Redesigning a minibinder against a chemoreceptor zinc-binding domain protein

The surface covered by the binder was a stretch of helices on a chemoreceptor zinc-binding domain-containing protein from Rhodovulum sp. P5, where nonpolar side chains lay among charged ones. The binder was a 64-residue minibinder that laid two helices across it. All structures and outcomes here were computed rather than measured, with each effect obtained by comparing predicted interfaces.

The target sequence, possibly one domain of the protein: MIELIDVAVAGHMERHLLLQKAIERGRRGPEPENVADPKICRLGKWLYGSEIDEATRRSEAFTVVNRLHNNFHDCAGRIMDLARDFKPEQATALLHGEYKTHSDKLVRALLLWKQELLMAERKKRVA

The starting binder: MSRRERRRRFEREVDAIRDLTVDVYYALAERTADESPRLRRRLIRAANSLGDALYEFVVERRRR

The two are predicted to dock like this:
């Protein structure tokens, strides 16, 4: 689970670069639904998959991360829609505004969750 | 120092580590924009390892 969090952080940080390029190219970016769908990426497949136990699924960390992840992908999809509609100024404003806010919150929530898991692992090893 | 003061300092240090790690992630994403994805992933993993080590240091220092 900790390794998945690290991979998720890296992948979502790289998304910023992909969106910037899509704004510059206008009409040749990925499909908005694919970018907007939170279930396709590796973190999304895990969040919506069956590998998560009940305690984790009910946790506040899971609930917060799942919601922020959905908001992140929804905002990315809206940026792609604007870029494809030849509205690069609106897309750029969204990238630097609302998208950046969702990205920061998601990354911080993932790091907080990782720290909780690291602490839990230490307690099991000592116990 | 009181127990409450030590708890607040611990929380501030953990928060500072998270802020630093996020800043490093954004700097790496920007500075590696034209590099291979393999190099970028390696650098991000190194940043993760540093953040983890700093967190463990703060935790170990505060366990007593």
């Amino acid at each position: 689970m900790i390794e998945l969090i690290d991979v998720a952080v890296a992948g979502h940080m790289e998304r910023h670069l992909l969106l910037q390029k899509a704004i510059e190219r206008g009409r040749r970016g990925p499909e908005p639904e694919n970018v907007a769908d939170p279930k396709i990426c590796r973190l999304g497949k895990w969040l919506y998959g069956s590998e998560i136990d009940e305690a984790t699924r009910r946790s506040e960390a899971f609930t917060v991360v799942n919601r922020l992840h959905n908001n992140f992908h929804d905002c990315a999809g809206r940026i792609m829609d604007l870029a494809r509609d030849f509205k690069p100024e609106q897309a750029t404003a969204l990238l630097h505004g609302e998208y950046k806010t969702h990205s920061d919150k998601l990354v911080r929530a993932l790091l907080l969750w990782k720290q909780e898991l690291l602490m839990a692992e230490r307690k099991k090893r000592v116990a | 120092m009181s127990r409450r003061e030590r708890r607040r300092r611990f929380e501030r240090e953990v928060d500072a580590i998270r802020d630093l790690t996020v800043d490093v992630y954004y700097a790496l994403a920007e500075r590696t924009a034209d590099e291979s994805p393999r190099l970028r992933r390696r650098l991000i993993r190194a940043a993760n390892s540093l953040g983890d080590a700093l967190y463990e240091f703060v935790v170990e220092r505060r366990r007593r």

At the start, the binder's first helix lay against target residues including Met13, Arg108 and Leu111, while its second ran from the target's Leu17 past Lys114 to Arg122. Each trial edited the best design so far, called the current lead, and was compared with it. An edit was carried forward only if its variant became the new lead.

With p.Tyr26Glu installed, the design was predicted to be an inferior binder. On the binder's first helix, Tyr26 had rested against the target's Met13, Lys100 and Asp104 and hydrogen-bonded to Ser103 and Asp104. The variant could not be placed reliably, but losing a broad ring and bringing a negative charge toward Asp104 were both plausible costs.

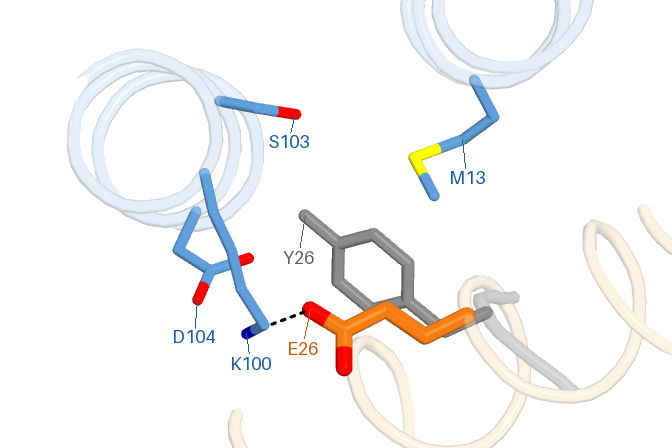
The p.Tyr26Glu site with target Met13, Lys100, Ser103 and Asp104; in the close-ups, old side chains are gray, new ones orange and target residues blue. Here and below, any dashes link polar atoms that lie close in one sampled model; only those that persist from model to model count as bonds in the text.

Carrying p.Asp52Glu, the binder was about unchanged in predicted binding. This second-helix position formed a salt bridge with the target's Lys114 while sitting near the like-charged Asp6. Glutamate added some packing against Lys114 but preserved both the attraction and the repulsion, which may explain the tie. Asp52 stayed.

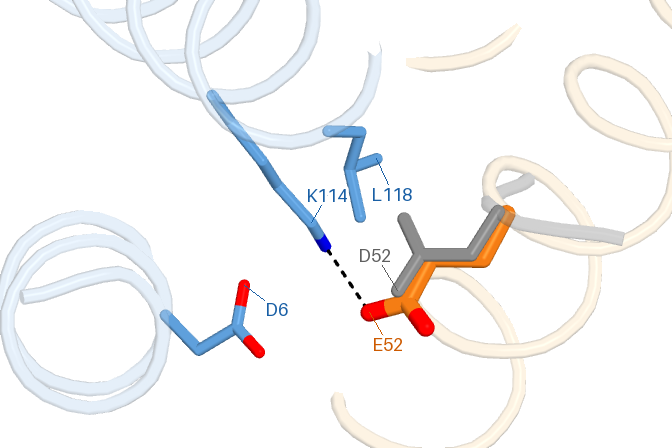
The p.Asp52Glu edit with target Asp6, Lys114 and Leu118.

When p.Arg41Ile was made, modelled recognition of the target deteriorated. Arg41, on the binder's second helix, had only grazed the target's Glu14, and the variant had no dependable placement. So light a contact did not explain the loss, although a positive charge can attract a carboxylate without close packing.

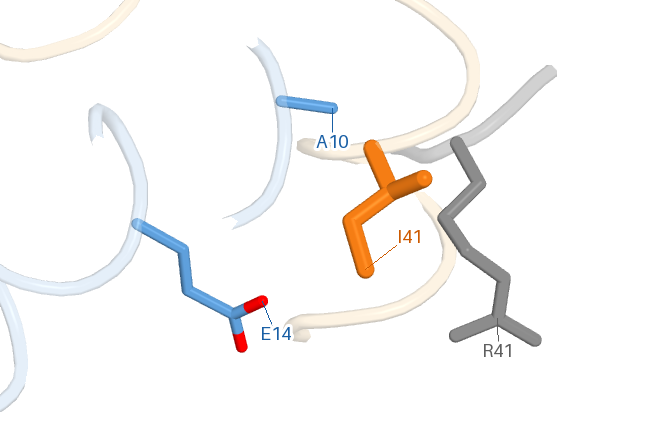
The p.Arg41Ile edit with target Ala10 and Glu14.

With p.Tyr55Phe installed, the design was predicted to be a superior binder, and it became the current lead. On the binder's second helix, Tyr55 had lain against the target's Gln115 and Leu118 and hydrogen-bonded to the Gln115 backbone. Phenylalanine gave up that bond, kept the packing and also reached Met119, while binder Tyr26 stopped packing against target Asp104. The ring's fit on this largely nonpolar patch seemed to matter more than the hydroxyl.

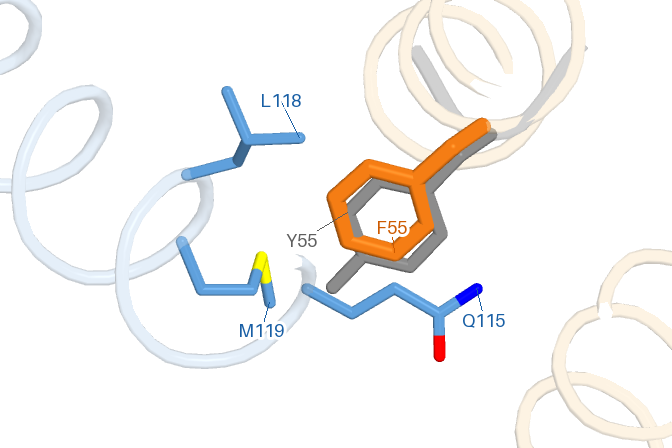
The p.Tyr55Phe edit with target Gln115, Leu118 and Met119.

Carrying p.Asp19Leu, the binder was severely impaired in predicted binding. Asp19, on its first helix, had formed a salt bridge with the target's Arg108, and without it no trustworthy complex emerged. Leucine is similar in size but cannot pair with a charge, so that bridge was probably an important anchor.

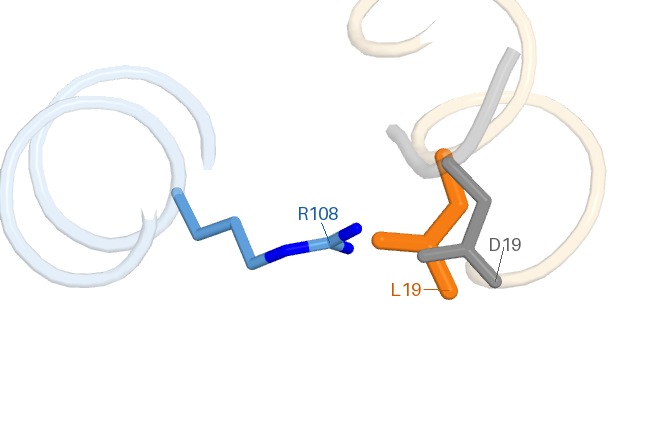
The p.Asp19Leu variant laid onto the earlier design's pose, with target Arg108.

When p.Asn48Leu was made, modelled recognition improved, and the edit was carried forward. Asn48, on the binder's second helix, had contacted the target's Asp6, and leucine reached Val9 as well. Elsewhere, binder Tyr25 gained hydrogen bonds to the target backbone at Val9 and Met13, and binder Ala29 met Met13. The benefit could have come from replacing the amide or from this wider settling, rather than from leucine's own packing.

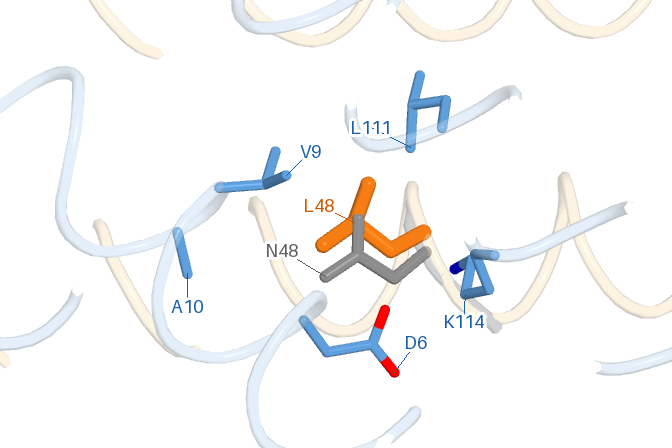
The p.Asn48Leu edit with target Asp6, Val9, Ala10, Leu111 and Lys114.

With p.Pro37Ala installed, the design was expected to be a roughly equivalent binder. Both residues, at the start of the binder's second helix, merely brushed the target's Glu14. Proline is well tolerated at the beginning of a helix, so there was probably little to gain. Pro37 remained.

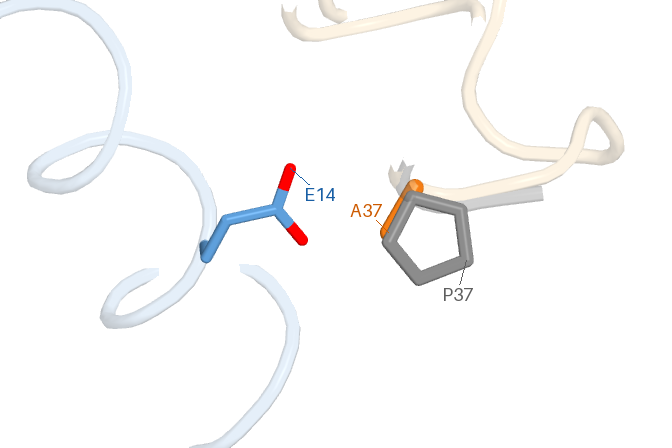
The p.Pro37Ala edit with target Glu14.

Carrying p.Asp15Glu, the binder was improved in predicted binding and became the current lead. Neither residue at this first-helix position made a lasting contact with the target, although the backbone of binder Val14 gained a hydrogen bond to target Gln115. Glutamate favors helices more than aspartate does, so an indirect effect was possible, but the edited side chain's contacts offered no explanation.

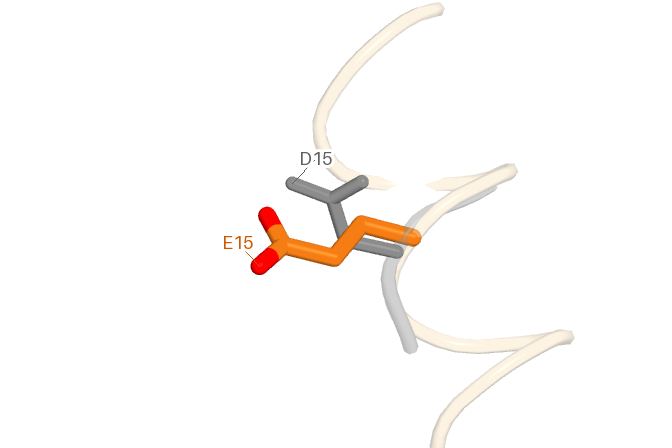
The p.Asp15Glu edit, with no target residue close enough to be drawn.

When p.Arg41Val, p.Ile44Val, p.Phe55Ser and p.Arg63Glu were made together, modelled recognition deteriorated sharply. All lay on the binder's second helix. Arg41 had skimmed the target's Ala10 and Glu14, Ile44 had rested on Ala10, Phe55 had covered Gln115, Leu118 and Met119, and Arg63 had sat near the like-charged Arg122. The variant's position was too uncertain to interpret, and this trial alone could not apportion blame.

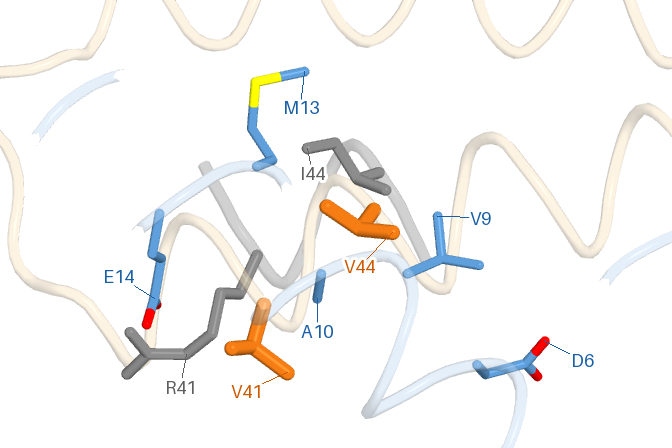
The p.Ile44Val and p.Arg41Val edits with target Asp6, Val9, Ala10, Met13 and Glu14.

With p.Glu60Trp installed, the design was predicted to be a comparable binder. Glu60, late in the binder's second helix, had formed a salt bridge with the target's Arg122, which tryptophan hardly reached. Binder Ile44 gained contact with target Met13, while binder Arg45 left target Ala10. Glu60 stayed, but its peripheral bridge appeared dispensable.

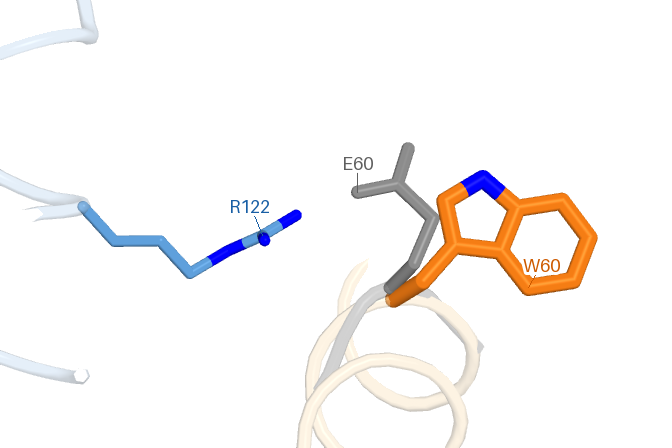
The p.Glu60Trp edit with target Arg122.

Carrying p.Ile44Arg, the binder was impaired in predicted binding. Its Ile44 had sat against the target's Ala10, whereas arginine made only glancing contact. Binder Tyr25 also lost its hydrogen bond to the target's Val9 backbone and its packing on Val9 and Val107, though binder Phe10 reached target Met119. A long, charged side chain seemed to suit this nonpolar spot poorly.

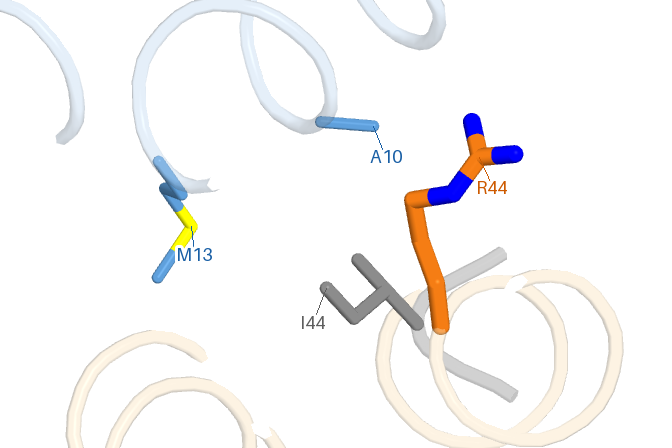
The p.Ile44Arg edit with target Ala10 and Met13.

When p.Tyr26Trp was made, modelled recognition improved, giving a new lead. Binder Tyr26 had contacted the target's Met13 and Lys100 and hydrogen-bonded to Ser103. Tryptophan instead spread across His16, Lys100, Ser103 and Asp104 and hydrogen-bonded to Asp104. This apparently outweighed the loss of binder Tyr25's bond to target Val9 and binder Arg45's contact with target Ala10. Together with the glutamate result, it suggested that the site favored a broad ring able to donate a hydrogen bond.

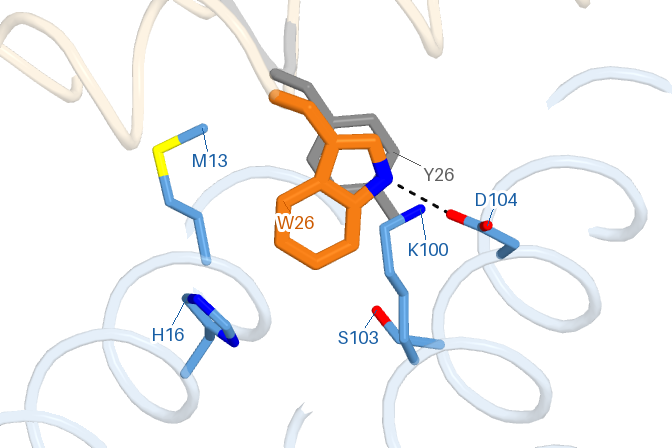
The p.Tyr26Trp edit with target Met13, His16, Lys100, Ser103 and Asp104.

With p.Leu48Ser installed, the design was expected to be an essentially equivalent binder. Binder Leu48 had leaned on the target's Asp6 and Val9, while serine only skirted Asp6 and Lys114. Binder Tyr25 gained packing on target Leu111 and lost its bond to the Met13 backbone. Leu48 stayed, but the tie argued against nonpolar bulk as the whole reason for its earlier advantage over asparagine.

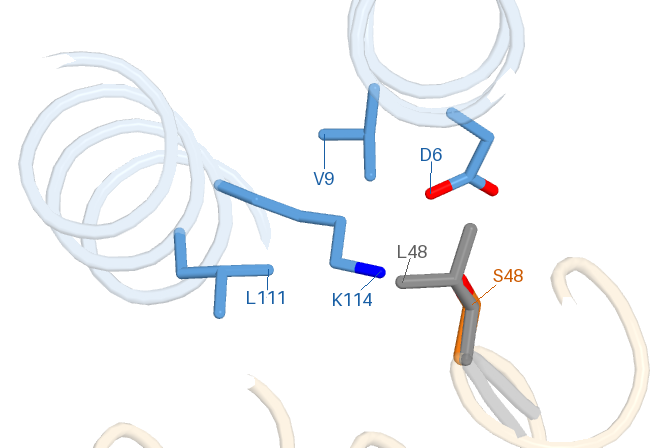
The p.Leu48Ser edit with target Asp6, Val9, Leu111 and Lys114.

Carrying p.Val22Glu, the binder was weakened in predicted binding. Val22, on its first helix, had rested against the target's Arg108. Glutamate kept that contact and added a salt bridge, but it approached the target's like-charged Asp104, and binder Asp19 lost its own bridge to Arg108. Binder Trp26 also left target His16, while binder Tyr25 regained its bond to target Val9. The new charge seemingly displaced a useful pairing and brought repulsion with it.

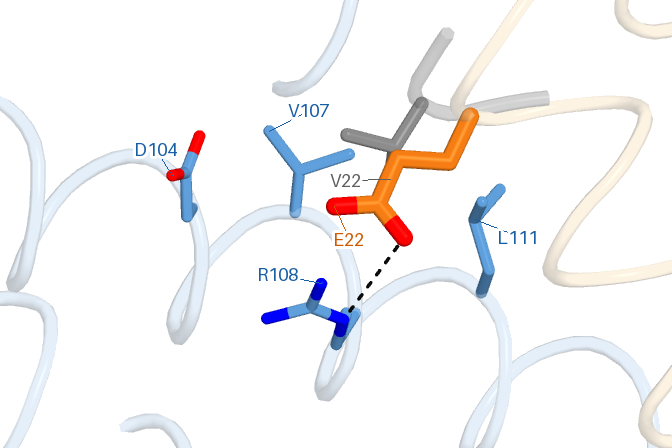
The p.Val22Glu edit with target Asp104, Val107, Arg108 and Leu111.

When p.Phe55Ser was made alone, modelled recognition deteriorated drastically. Binder Phe55 had covered the target's Gln115, Leu118 and Met119, and the variant yielded no reliable arrangement. Serine was presumably too small and polar to replace the ring. This edit would have been enough to account for the poor showing of the earlier combination containing it.

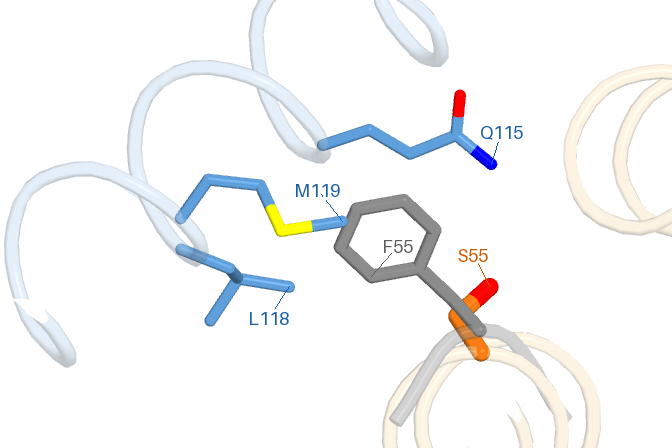
The p.Phe55Ser edit with target Gln115, Leu118 and Met119.

With p.Asp19Glu, p.Ala29Ser, p.Ala33Leu and p.Arg40Tyr installed, the design was predicted to be a far inferior binder. Binder Glu19 kept the bridge to target Arg108, but Ser29 lost alanine's contact with target Met13. In the binder's loop, position 33 went from grazing target Leu17 to grazing His16. On the second helix, Tyr40 lay against the target's Met13, Glu14 and Leu17 but lacked arginine's bridge to Glu14, which binder Arg41 took up. Binder Trp26 also left target His16. No single edit could be held responsible.

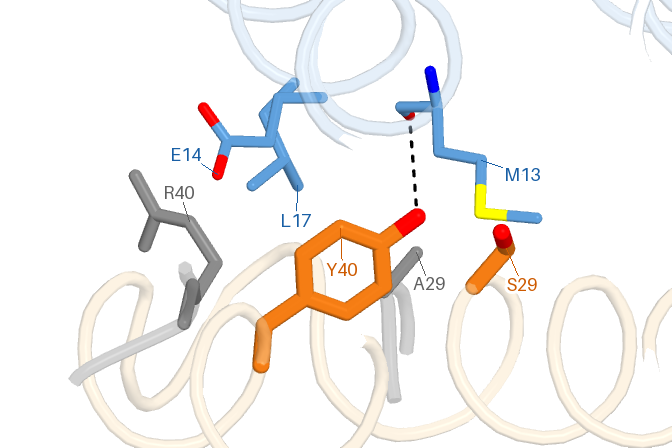
The p.Arg40Tyr and p.Ala29Ser edits with target Met13, Glu14 and Leu17.

Carrying p.Ala29Leu, the binder was improved in predicted binding, and the edit was kept. Late in the binder's first helix, Ala29 had reached only the target's Met13, whereas leucine extended to His16 and Leu17 too. The larger nonpolar side chain probably buried surface that a methyl group had left uncovered.

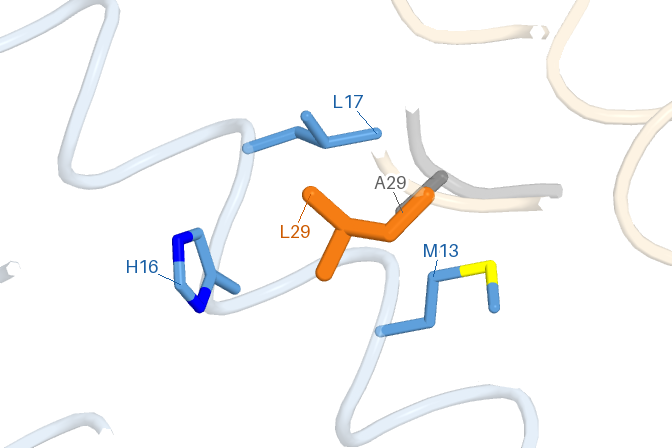
The p.Ala29Leu edit with target Met13, His16 and Leu17.

When p.Arg40Lys was made, modelled recognition deteriorated. Binder Arg40 had lain against the target's Met13 and Leu17 and bridged to Glu14, but lysine retained only Leu17. Despite some new contacts elsewhere, binder Tyr25 lost target Val9 and Val107, and binder Trp26 lost target Ser103. Since the charge was conserved, arginine's reach and flat guanidinium group were the likely advantages.

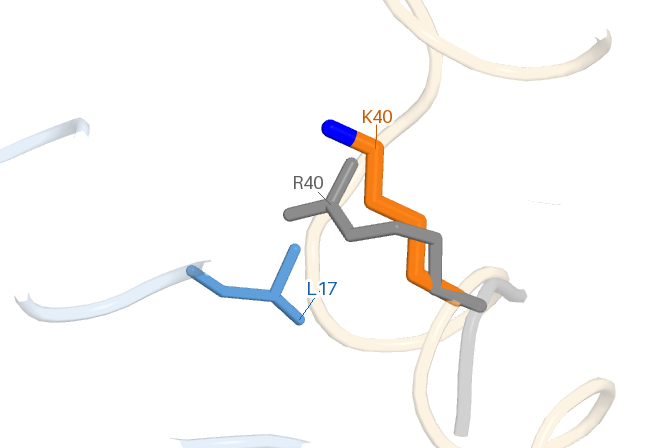
The p.Arg40Lys edit, with the old binder laid onto the new pose and target Leu17 drawn.

With p.Val22Ile, p.Ile44Tyr, p.Leu48Ser and p.Phe55Tyr installed, the design was predicted to be a superior binder and became the current lead. Binder Ile22 added the target's Val107 and Leu111 to valine's contact with Arg108. Binder Tyr44 kept target Ala10 and Met13 and added packing and a hydrogen bond with Glu14. Binder Ser48 gave up leucine's packing, and Tyr55 traded target Met119 for the bond to the Gln115 backbone. Nearby contacts shifted too, with binder Trp26 gaining target Met13 but losing packing on Ser103 and Asp104. The changes at 22 and 44 were plausible contributors, since serine at 48 had been neutral and tyrosine at 55 had trailed phenylalanine, but neither was tested alone.

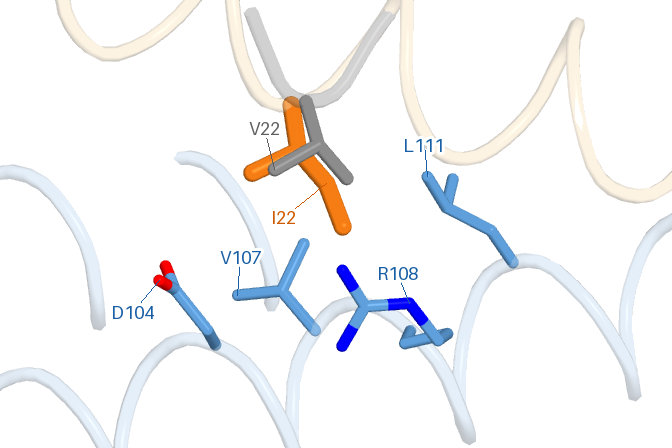
The p.Val22Ile edit with target Asp104, Val107, Arg108 and Leu111.

That design was the best overall, with a confidently modelled interface and far better predicted binding than the start. It carried p.Asp15Glu, p.Val22Ile, p.Tyr26Trp, p.Ala29Leu, p.Ile44Tyr and p.Asn48Ser, and position 55 had returned to tyrosine.

The final binder: MSRRERRRRFEREVEAIRDLTIDVYWALLERTADESPRLRRRLYRAASSLGDALYEFVVERRRR

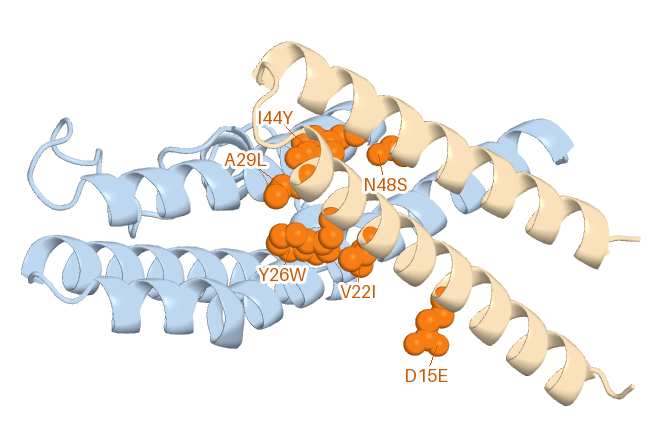
The whole final complex, with the target pale blue, the binder pale orange and side chains that differ from the start as orange spheres.

Taken together, the predictions favored a binder with Asp19 facing the target's Arg108, Arg40 reaching its Glu14, and an aromatic ring at 55 over its Gln115 and Leu118. Around the target's Met13 and His16, they favored tryptophan at binder position 26 and leucine at 29. A branched nonpolar residue suited 22, and isoleucine or tyrosine suited 44. Glutamate at 15 and arginine at 41 were preferred for less clear reasons, while 37, 48, 52 and 60 tolerated some change. Binder Arg18, Thr21 and Tyr25 lay against the target's central patch around Val107 and Leu111 but were never varied. The changes to avoid, by these predictions, were removing the charge at 19, shrinking the ring at 55 to serine, placing acids at 22 or 26 near the target's Asp104, putting arginine at 44, and treating lysine as a substitute for Arg40.